Interviewer: This site on the bacterial transcriptional activator HxlR mixes greasy helical surfaces with charged side chains and exposed backbone. How does a minibinder cover the oily parts without stranding polar groups away from water?

The target is: MSLDHPETSAAPVSAPPSTSVCTPTLPGFTCGLDATLRVVSGKWKPLILYFLAQDGPTRYGELRRAIRDVSDKVLIQHLKELESDGLVKRTDYKEVPPRVDYGLTPLGVSLAQALVPLCTWGVENMAEVTRLFAQRDPSNGKGAKA

The starting binder, 82 residues long, is: PNPYFKTSKERMELLFMFLFIMYVIILNDNGDDDARRRRLQRRAAMMERVFRRDVRFLDDAHQRQQRALFRRMMRIIRRAIQ

The two are predicted to dock like this:
């Protein structure tokens, strides 16, 4: 077992400024995988990320109307969690009337990009998943008749 | 304009991601009968609404490809809701 943590003599900077609110107490891969799984498994977080990725910076009201099936309380809570996780940024333009946009951070964009090959794998294996679900219900296994 | 993803291929890949995420969310819902059914019907409707909105940003070839996939997914989802 090689725990390779030699101090690299070529480290370019000390630590980046700590804005990481998702600093794991465990080795790094756990945090990244855990964050990915939470996003995919969270009720509204994947949808928020999709709309921000597809539409760019978005006002709260527009995002709220896109999802529709979510309460204001829940959506605001999810946005705060995504901001705390470093995936979403809130920009207050300090205008009258107020203008606040939500967008992806560079980490949020990177996460969206990382999900693409996972979803490609899912699409490529959809036939197998479909067949497994058909086996749970034999009545669904009847083919179309010619 | 989309400052994060700009090409038709990238937008198609995002739409794949959306469809797969919704597919997983719907298929992993193991709740009760009536509340689950209504919840899943609303989510399937959202999936269809978003797909119709966003497939229009794709080139014609990508649109045909995505529509074929979408129809296959919705068939599976409608069976799972029943």
């Amino acid at each position: 077992m090689s725990l390779d943590h030699p101090e690299t003599s070529a480290a370019p900077v000390s630590a980046p400024p700590s804005t990481s609110v998702c600093t794991p107490t465990l080795p790094g891969f756990t945090c990244g995988l855990d964050a990915t799984l939470r996003v995919v498994s969270g009720k509204w977080k994947p949808l928020i990320l999709y709309f921000l990725a597809q539409d760019g910076p978005t006002r709260y009201g527009e995002l709220r109307r896109a999802i529709r099936d979510v309460s204001d309380k829940v959506l605001i809570q999810h946005l705060k969690e995504l901001e705390s996780d470093g995936l979403v940024k809130r920009t207050d333009y300090k205008e009258v009337p107020p203008r606040v946009d939500y967008g992806l951070t560079p980490l949020g964009v990177s996460l969206a990009q990382a999900l693409v090959p996972l979803c490609t794998w899912g699409v490529e294996n959809m036939a197998e998943v479909t067949r497994l679900f058909a086996q749970r219900d034999p009545s669904n296994g009847k083919g179309a008749k010619a | 304009p989309n400052p994060y993803f700009k090409t038709s291929k990238e937008r198609m890949e995002l739409l794949f991601m959306f469809l797969f995420i919704m597919y997983v969310i719907i298929l992993n819902d193991n709740g009760d009968d009536d509340a689950r059914r209504r919840r899943l019907q609303r989510r399937a409707a959202m999936m269809e609404r978003v797909f119709r909105r966003d497939v229009r940003f794709l080139d014609d070839a990508h649109q045909r490809q995505q529509r074929a996939l979408f129809r296959r997914m919705m068939r599976i989802i409608r069976r799972a809701i029943q």

Designer: We can judge that by comparing each candidate with the running best. All structures and binding effects here are computed, and confirming them would take experiments.

Interviewer: In the binder's first helix, L15 grazes target Y50, and F18 rests against target L47 and Y50. Are L15W and F18W together expected to enhance or reduce affinity?

Designer: They're expected to reduce it greatly. W15 has no lasting contact, and W18 keeps only Y50. The larger rings may fit poorly, but neither mutation can be blamed alone.

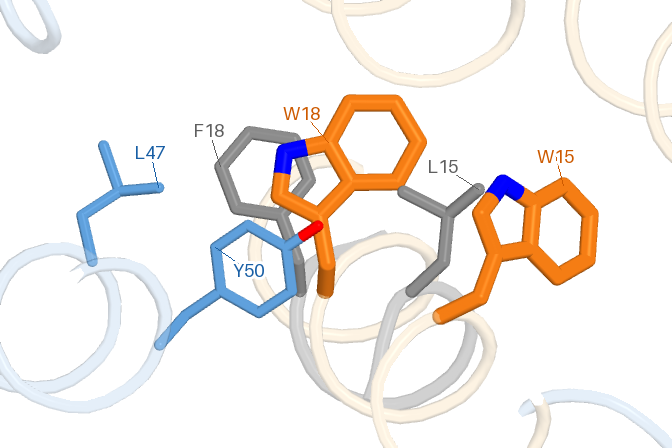
L15W and F18W beside target L47 and Y50, with old side chains gray, new ones orange and target residues blue. Throughout, dashed lines are the polar contacts of just the one model drawn; the text counts only contacts that most of the models share.

Interviewer: Binder M17 lies against target Y50, L115 and C119. Does M17W give the target a stronger partner?

Designer: No, a much weaker one is predicted, with no reliable bound arrangement. A rigid indole probably can't fit where flexible methionine does.

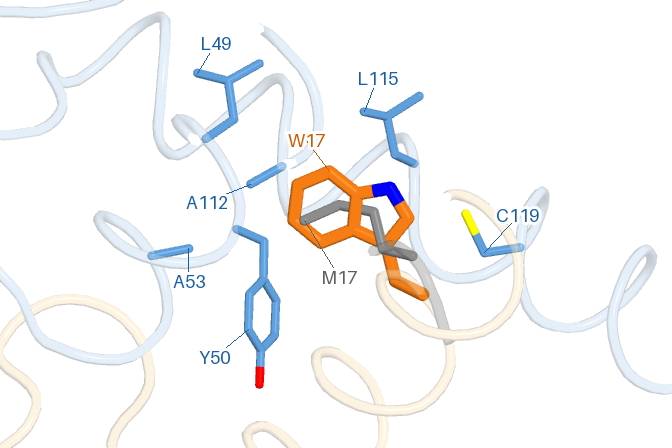
M17W among target Y50, A53, A112, L115 and C119.

Interviewer: A68, in the binder's third helix, has no stable target contact. How would you describe the impact of A68R on binding?

Designer: Strongly negative, the predictions say. The arginine finds no partner either, and binder D54 loses its hydrogen bond to target Y50. The local contacts don't explain why.

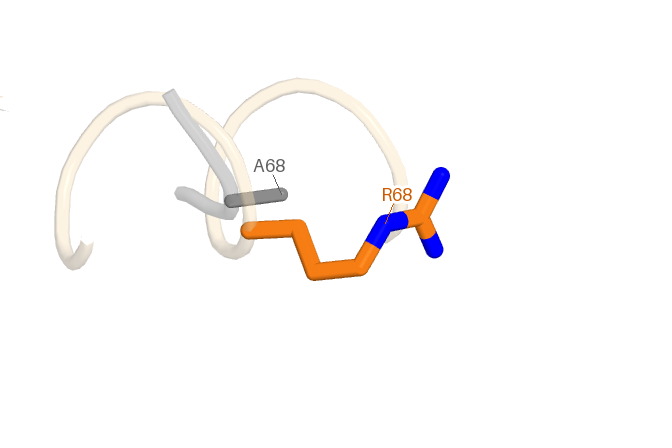
A68R, with the old binder laid onto the new pose and no target residue close enough to draw.

Interviewer: R53, in the binder's second helix, forms a salt bridge with target D55. Any binding penalty from R53E?

Designer: Yes, a large predicted penalty, and the binder's placement becomes uncertain. Reversing the charge presumably turns attraction into repulsion.

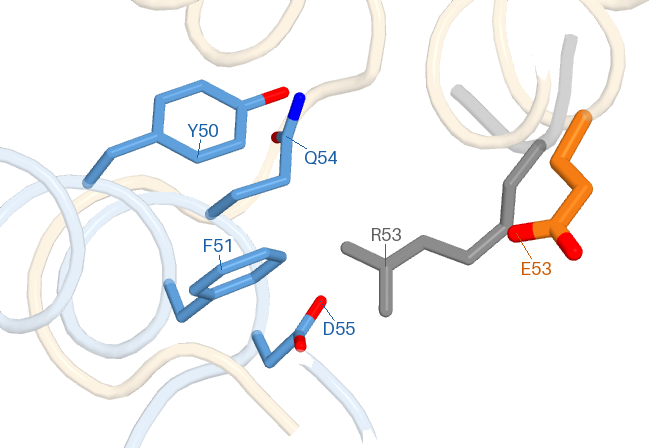
R53E laid onto the earlier pose, near target Y50, F51, Q54 and D55.

Interviewer: Binder F20, in the first helix, covers target C119 and G122. Should F20L raise or lower affinity?

Designer: It's expected to lower it sharply. Leucine keeps C119 but loses G122. A glycine leaves a hollow in a helix surface, which the ring probably fills better.

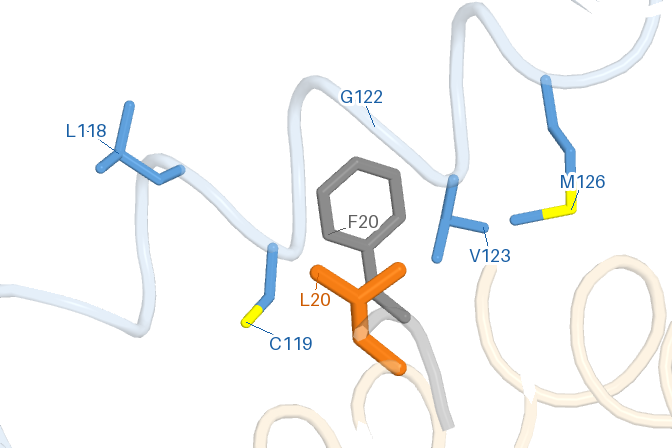
F20L facing target C119, G122, V123 and M126.

Interviewer: Binder R72, in the third helix, just brushes target M126. Does R72K make a stronger partner than the running best?

Designer: No, a roughly equivalent one, as modelled. Lysine makes no steady contact, but it keeps the charge, and there seems little to lose here. We stay with the starting design.

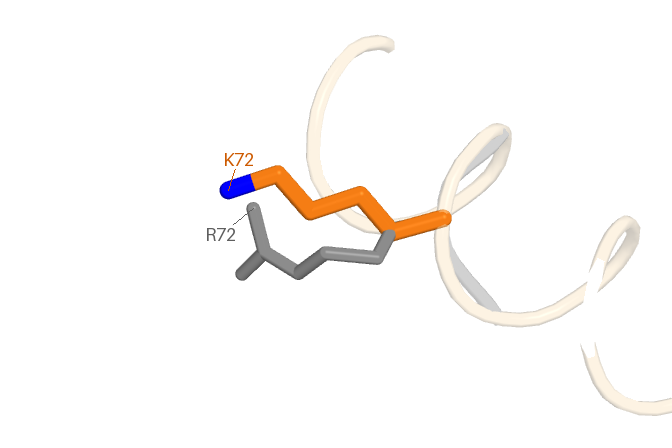
R72K, with the old binder overlaid on the new pose and no target residue within drawing range.

Interviewer: Binder N2, in the opening loop, hydrogen-bonds to the backbone of target A53 and Q54. Binder M46, in the second helix, touches target L47 and I67. What impact do N2S and M46F have?

Designer: A positive one, by prediction, so this becomes the running best. S2 keeps the A53 bond, nestles against Q54 and bonds with it backbone to backbone. F46 now meets target F51 and A66. Aromatic packing may help, as may the loop's fit, but their contributions can't be separated.

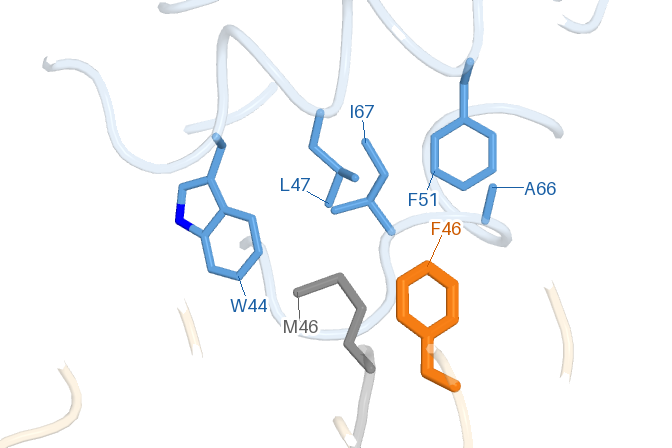
M46F near target L47, F51, A66 and I67.

Interviewer: Binder R43, also in the second helix, now forms a salt bridge with target D69 while sitting near positively charged target K43. Any penalty from R43P?

Designer: Yes, a heavy computed penalty, with no dependable pose. Proline removes the salt bridge and lacks the backbone hydrogen a helix needs, which likely outweighs any relief from repulsion.

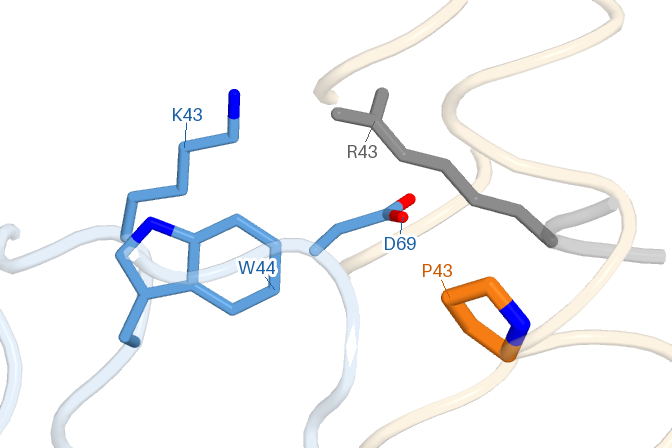
R43P laid onto the earlier pose, beside target K43, W44 and D69.

Interviewer: Binder S2 holds the backbone of target A53 and Q54, and binder R53 pairs with target D55. Is S2V with R53D affinity-enhancing or affinity-reducing?

Designer: It's expected to be strongly reducing, and no convincing complex emerges. Valine lacks serine's hydroxyl, and aspartate would face another acid. Either or both could be responsible.

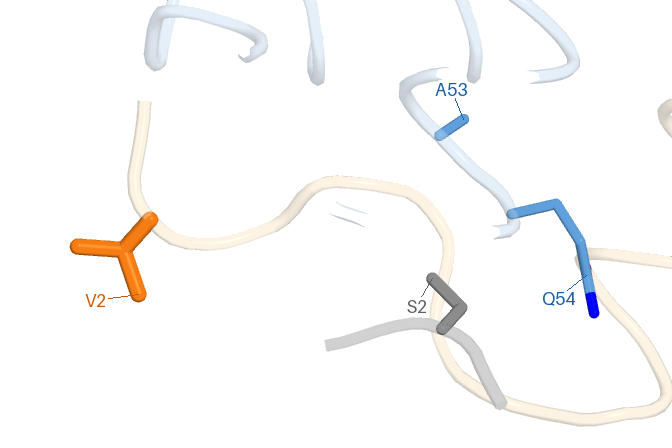
S2V laid onto the earlier pose, next to target A53 and Q54.

Interviewer: R53L replaces that same partner of target D55, while M73Y changes a third-helix residue lying on target M126. Do they make a stronger binder?

Designer: No, a weaker one is predicted. Y73 reaches target V123 as well as M126, but L53 holds nothing consistently. The lost salt bridge may outweigh the added packing.

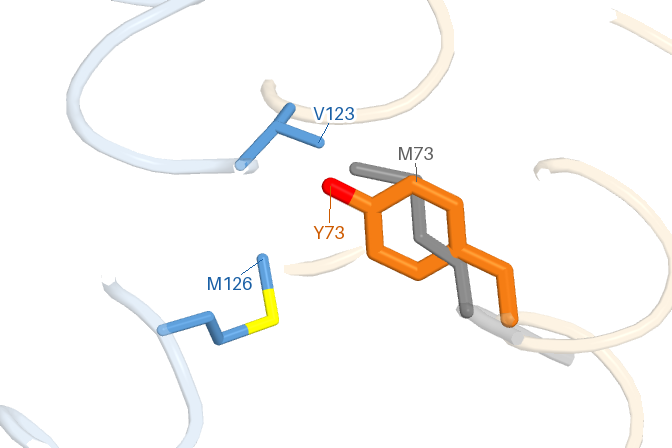
M73Y against target V123 and M126.

Interviewer: In the binder's second helix, R49 sits near like-charged target R68, and F57 skims target Q54. How do R49Y and F57A affect binding?

Designer: Very negatively, as modelled. Neither new residue engages the target, and the binder shifts, losing its salt bridge to target D55 and hydrogen bond to target Y50. F57 might support the binder's own fold, though the pair can't establish that.

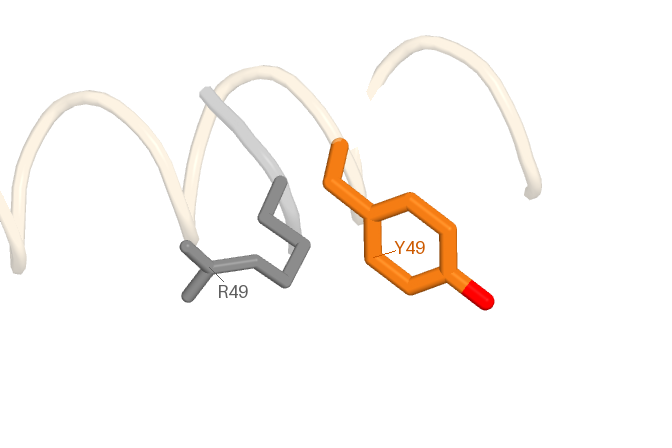
R49Y, with the old binder laid onto the new pose and no target residue near enough to show.

Interviewer: Binder R43 pairs with target D69, while binder D54 hydrogen-bonds to target Y50 and touches target Q54. Any penalty from R43W with D54L?

Designer: Yes, a large one is predicted. Neither replacement keeps a stable contact. Greasy side chains apparently can't stand in for these polar pairings.

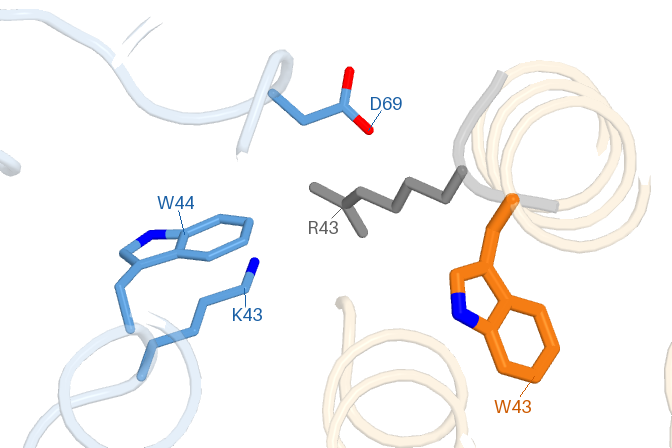
R43W near target K43, W44 and D69.

Interviewer: Back to binder F18, which lies on target L47 and Y50. Is F18G expected to enhance or reduce affinity?

Designer: It's expected to enhance it, so F18G joins N2S and M46F in the running best. Glycine hardly reaches Y50, but binder M17 gains target V116. The helix may settle differently, though the contacts don't clearly explain the gain.

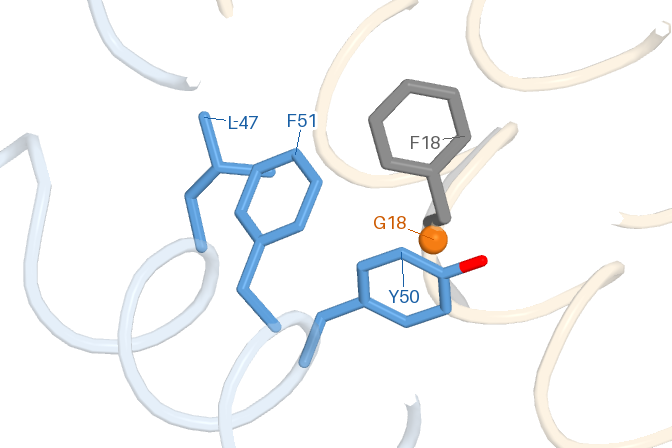
F18G beside target L47, Y50 and F51.

Interviewer: With binder G18 only grazing target Y50, does G18Y give the target a stronger partner?

Designer: No, a comparable one by prediction, so glycine stays. Tyrosine touches target L47, Y50 and F51, but binder F46 loses F51 and binder M17 loses target V116. The gains and losses may cancel.

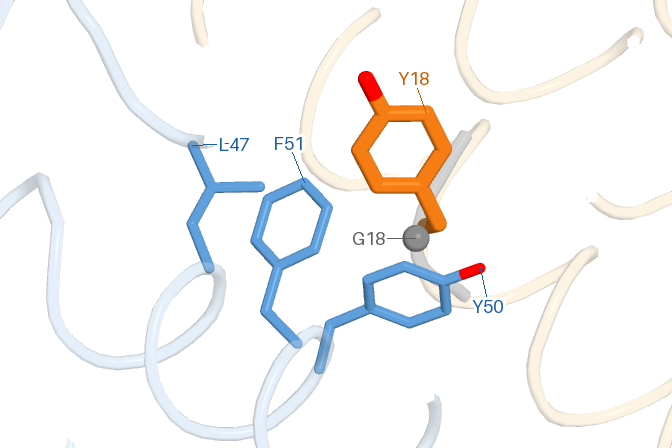
G18Y beside target L47, Y50 and F51.

Interviewer: Binder V50, in the second helix, sits against target Y50 and F51. How would you describe the impact of V50T?

Designer: Strongly negative, in the predictions. Threonine holds neither ring, and the binder moves. It is about valine's size, so the likely cost is putting a hydroxyl in a greasy spot.

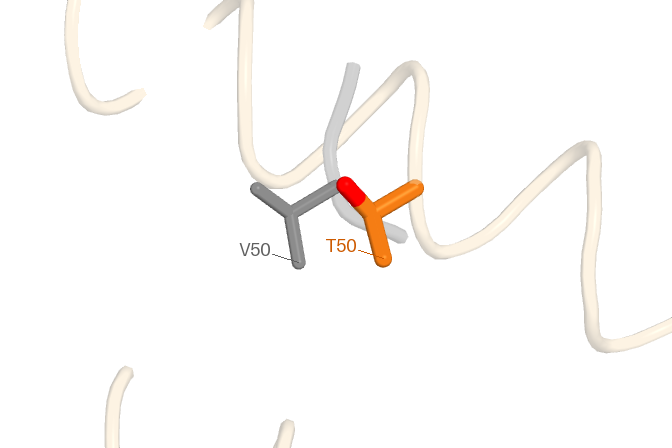
V50T, with the old binder overlaid on the new pose and no target residue close enough to draw.

Interviewer: Binder L14, in the first helix, contacts target Y50, A53 and Q54, and binder R43 still pairs with target D69. Any penalty from L14F with R43P?

Designer: Yes, a severe computed one. The binder repositions, with F14 on target A53, A112, Q113 and V116, and P43 making only glancing contacts. R43P is damaging alone, so this says little about L14F.

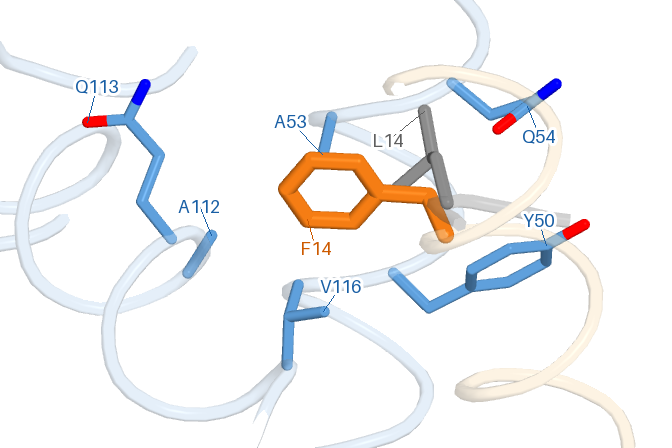
L14F among target Y50, A53, Q54, A112, Q113 and V116.

Interviewer: Binder G18 still has just its faint contact with target Y50. Should G18I raise or lower affinity?

Designer: It's expected to lower it. Isoleucine reaches target L47 and Y50, but binder I21 loses L47 and binder I25 loses target W44. Since tyrosine is tolerated, branching near the backbone is a likelier problem than size.

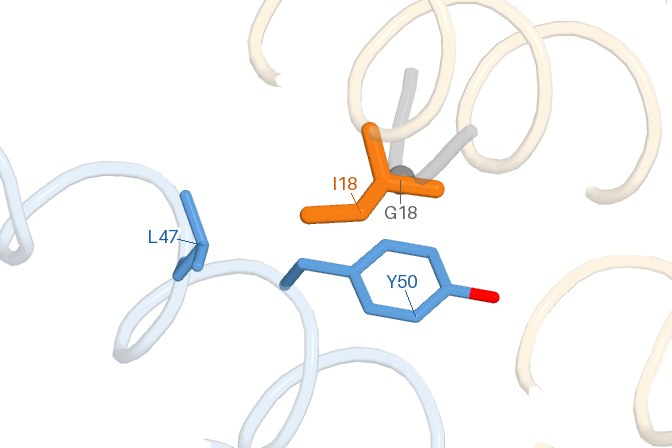
G18I next to target L47 and Y50.

Interviewer: Binder M17 now spans target Y50, L115, V116 and C119. Does M17V make a stronger partner?

Designer: No, a far weaker one, as modelled. Valine retains only V116 and C119, and the pose changes. With tryptophan also faring poorly, this position seems to need a long, slender side chain.

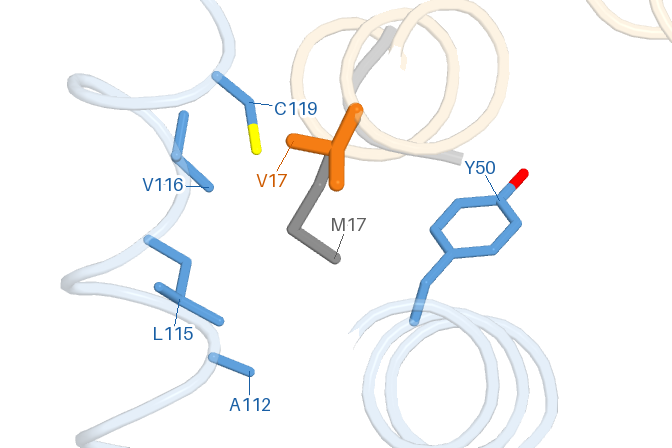
M17V among target Y50, L115, V116 and C119.

Interviewer: Its neighbour, binder F16, rests on target C119, T120 and V123. What impact does F16Q have on binding?

Designer: A positive one is predicted, and the mutation is kept. Glutamine touches only V123, but binder F5 gains target V116, binder V24 gains target F133, and binder Y23 hydrogen-bonds to target T130. Removing the ring may let the helix seat better along its length.

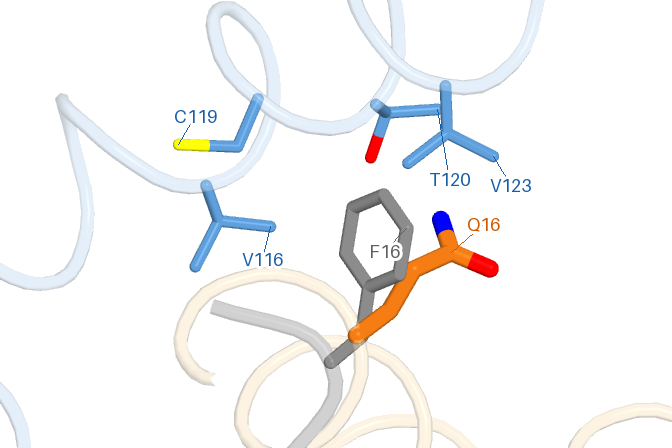
F16Q facing target V116, C119, T120 and V123.

Interviewer: Which candidate is best overall?

Designer: The one carrying N2S, F16Q, F18G and M46F. Its predicted binding is far better than the starting design's, and its interface is modelled with confidence.

Its sequence is: PSPYFKTSKERMELLQMGLFIMYVIILNDNGDDDARRRRLQRRAAFMERVFRRDVRFLDDAHQRQQRALFRRMMRIIRRAIQ

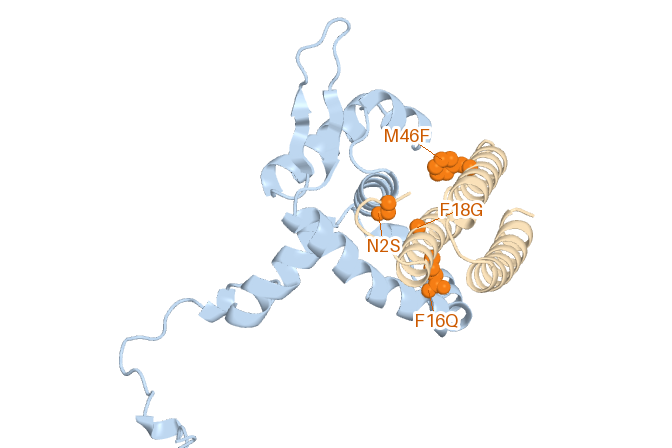
The final complex, with the target pale blue, the binder pale orange and side chains that differ from the start as orange spheres.

Interviewer: So what does this target want from a binder?

Designer: The predictions favor a closely fitted hydrophobic core. That means flexible methionine at binder position 17 between target Y50 and C119, an aromatic ring at 20 over target G122, and nonpolar valine at 50 against target Y50 and F51. Phenylalanine at binder position 46 and backbone-bonding serine at 2 are favored as a pair.

Around that core, they favor matched polar groups, most clearly binder R53 with target D55. Binder R43 with target D69 and binder D54 with target Y50 also look worth keeping, though the evidence is less direct.

More contact at one position isn't always better: glutamine beats phenylalanine at binder position 16, and glycine does as well as tyrosine at 18. On the binder, the predictions argue against an acid at 53, proline at 43, threonine at 50, leucine at 20, isoleucine at 18, and either a bulky ring or a short branch at 17.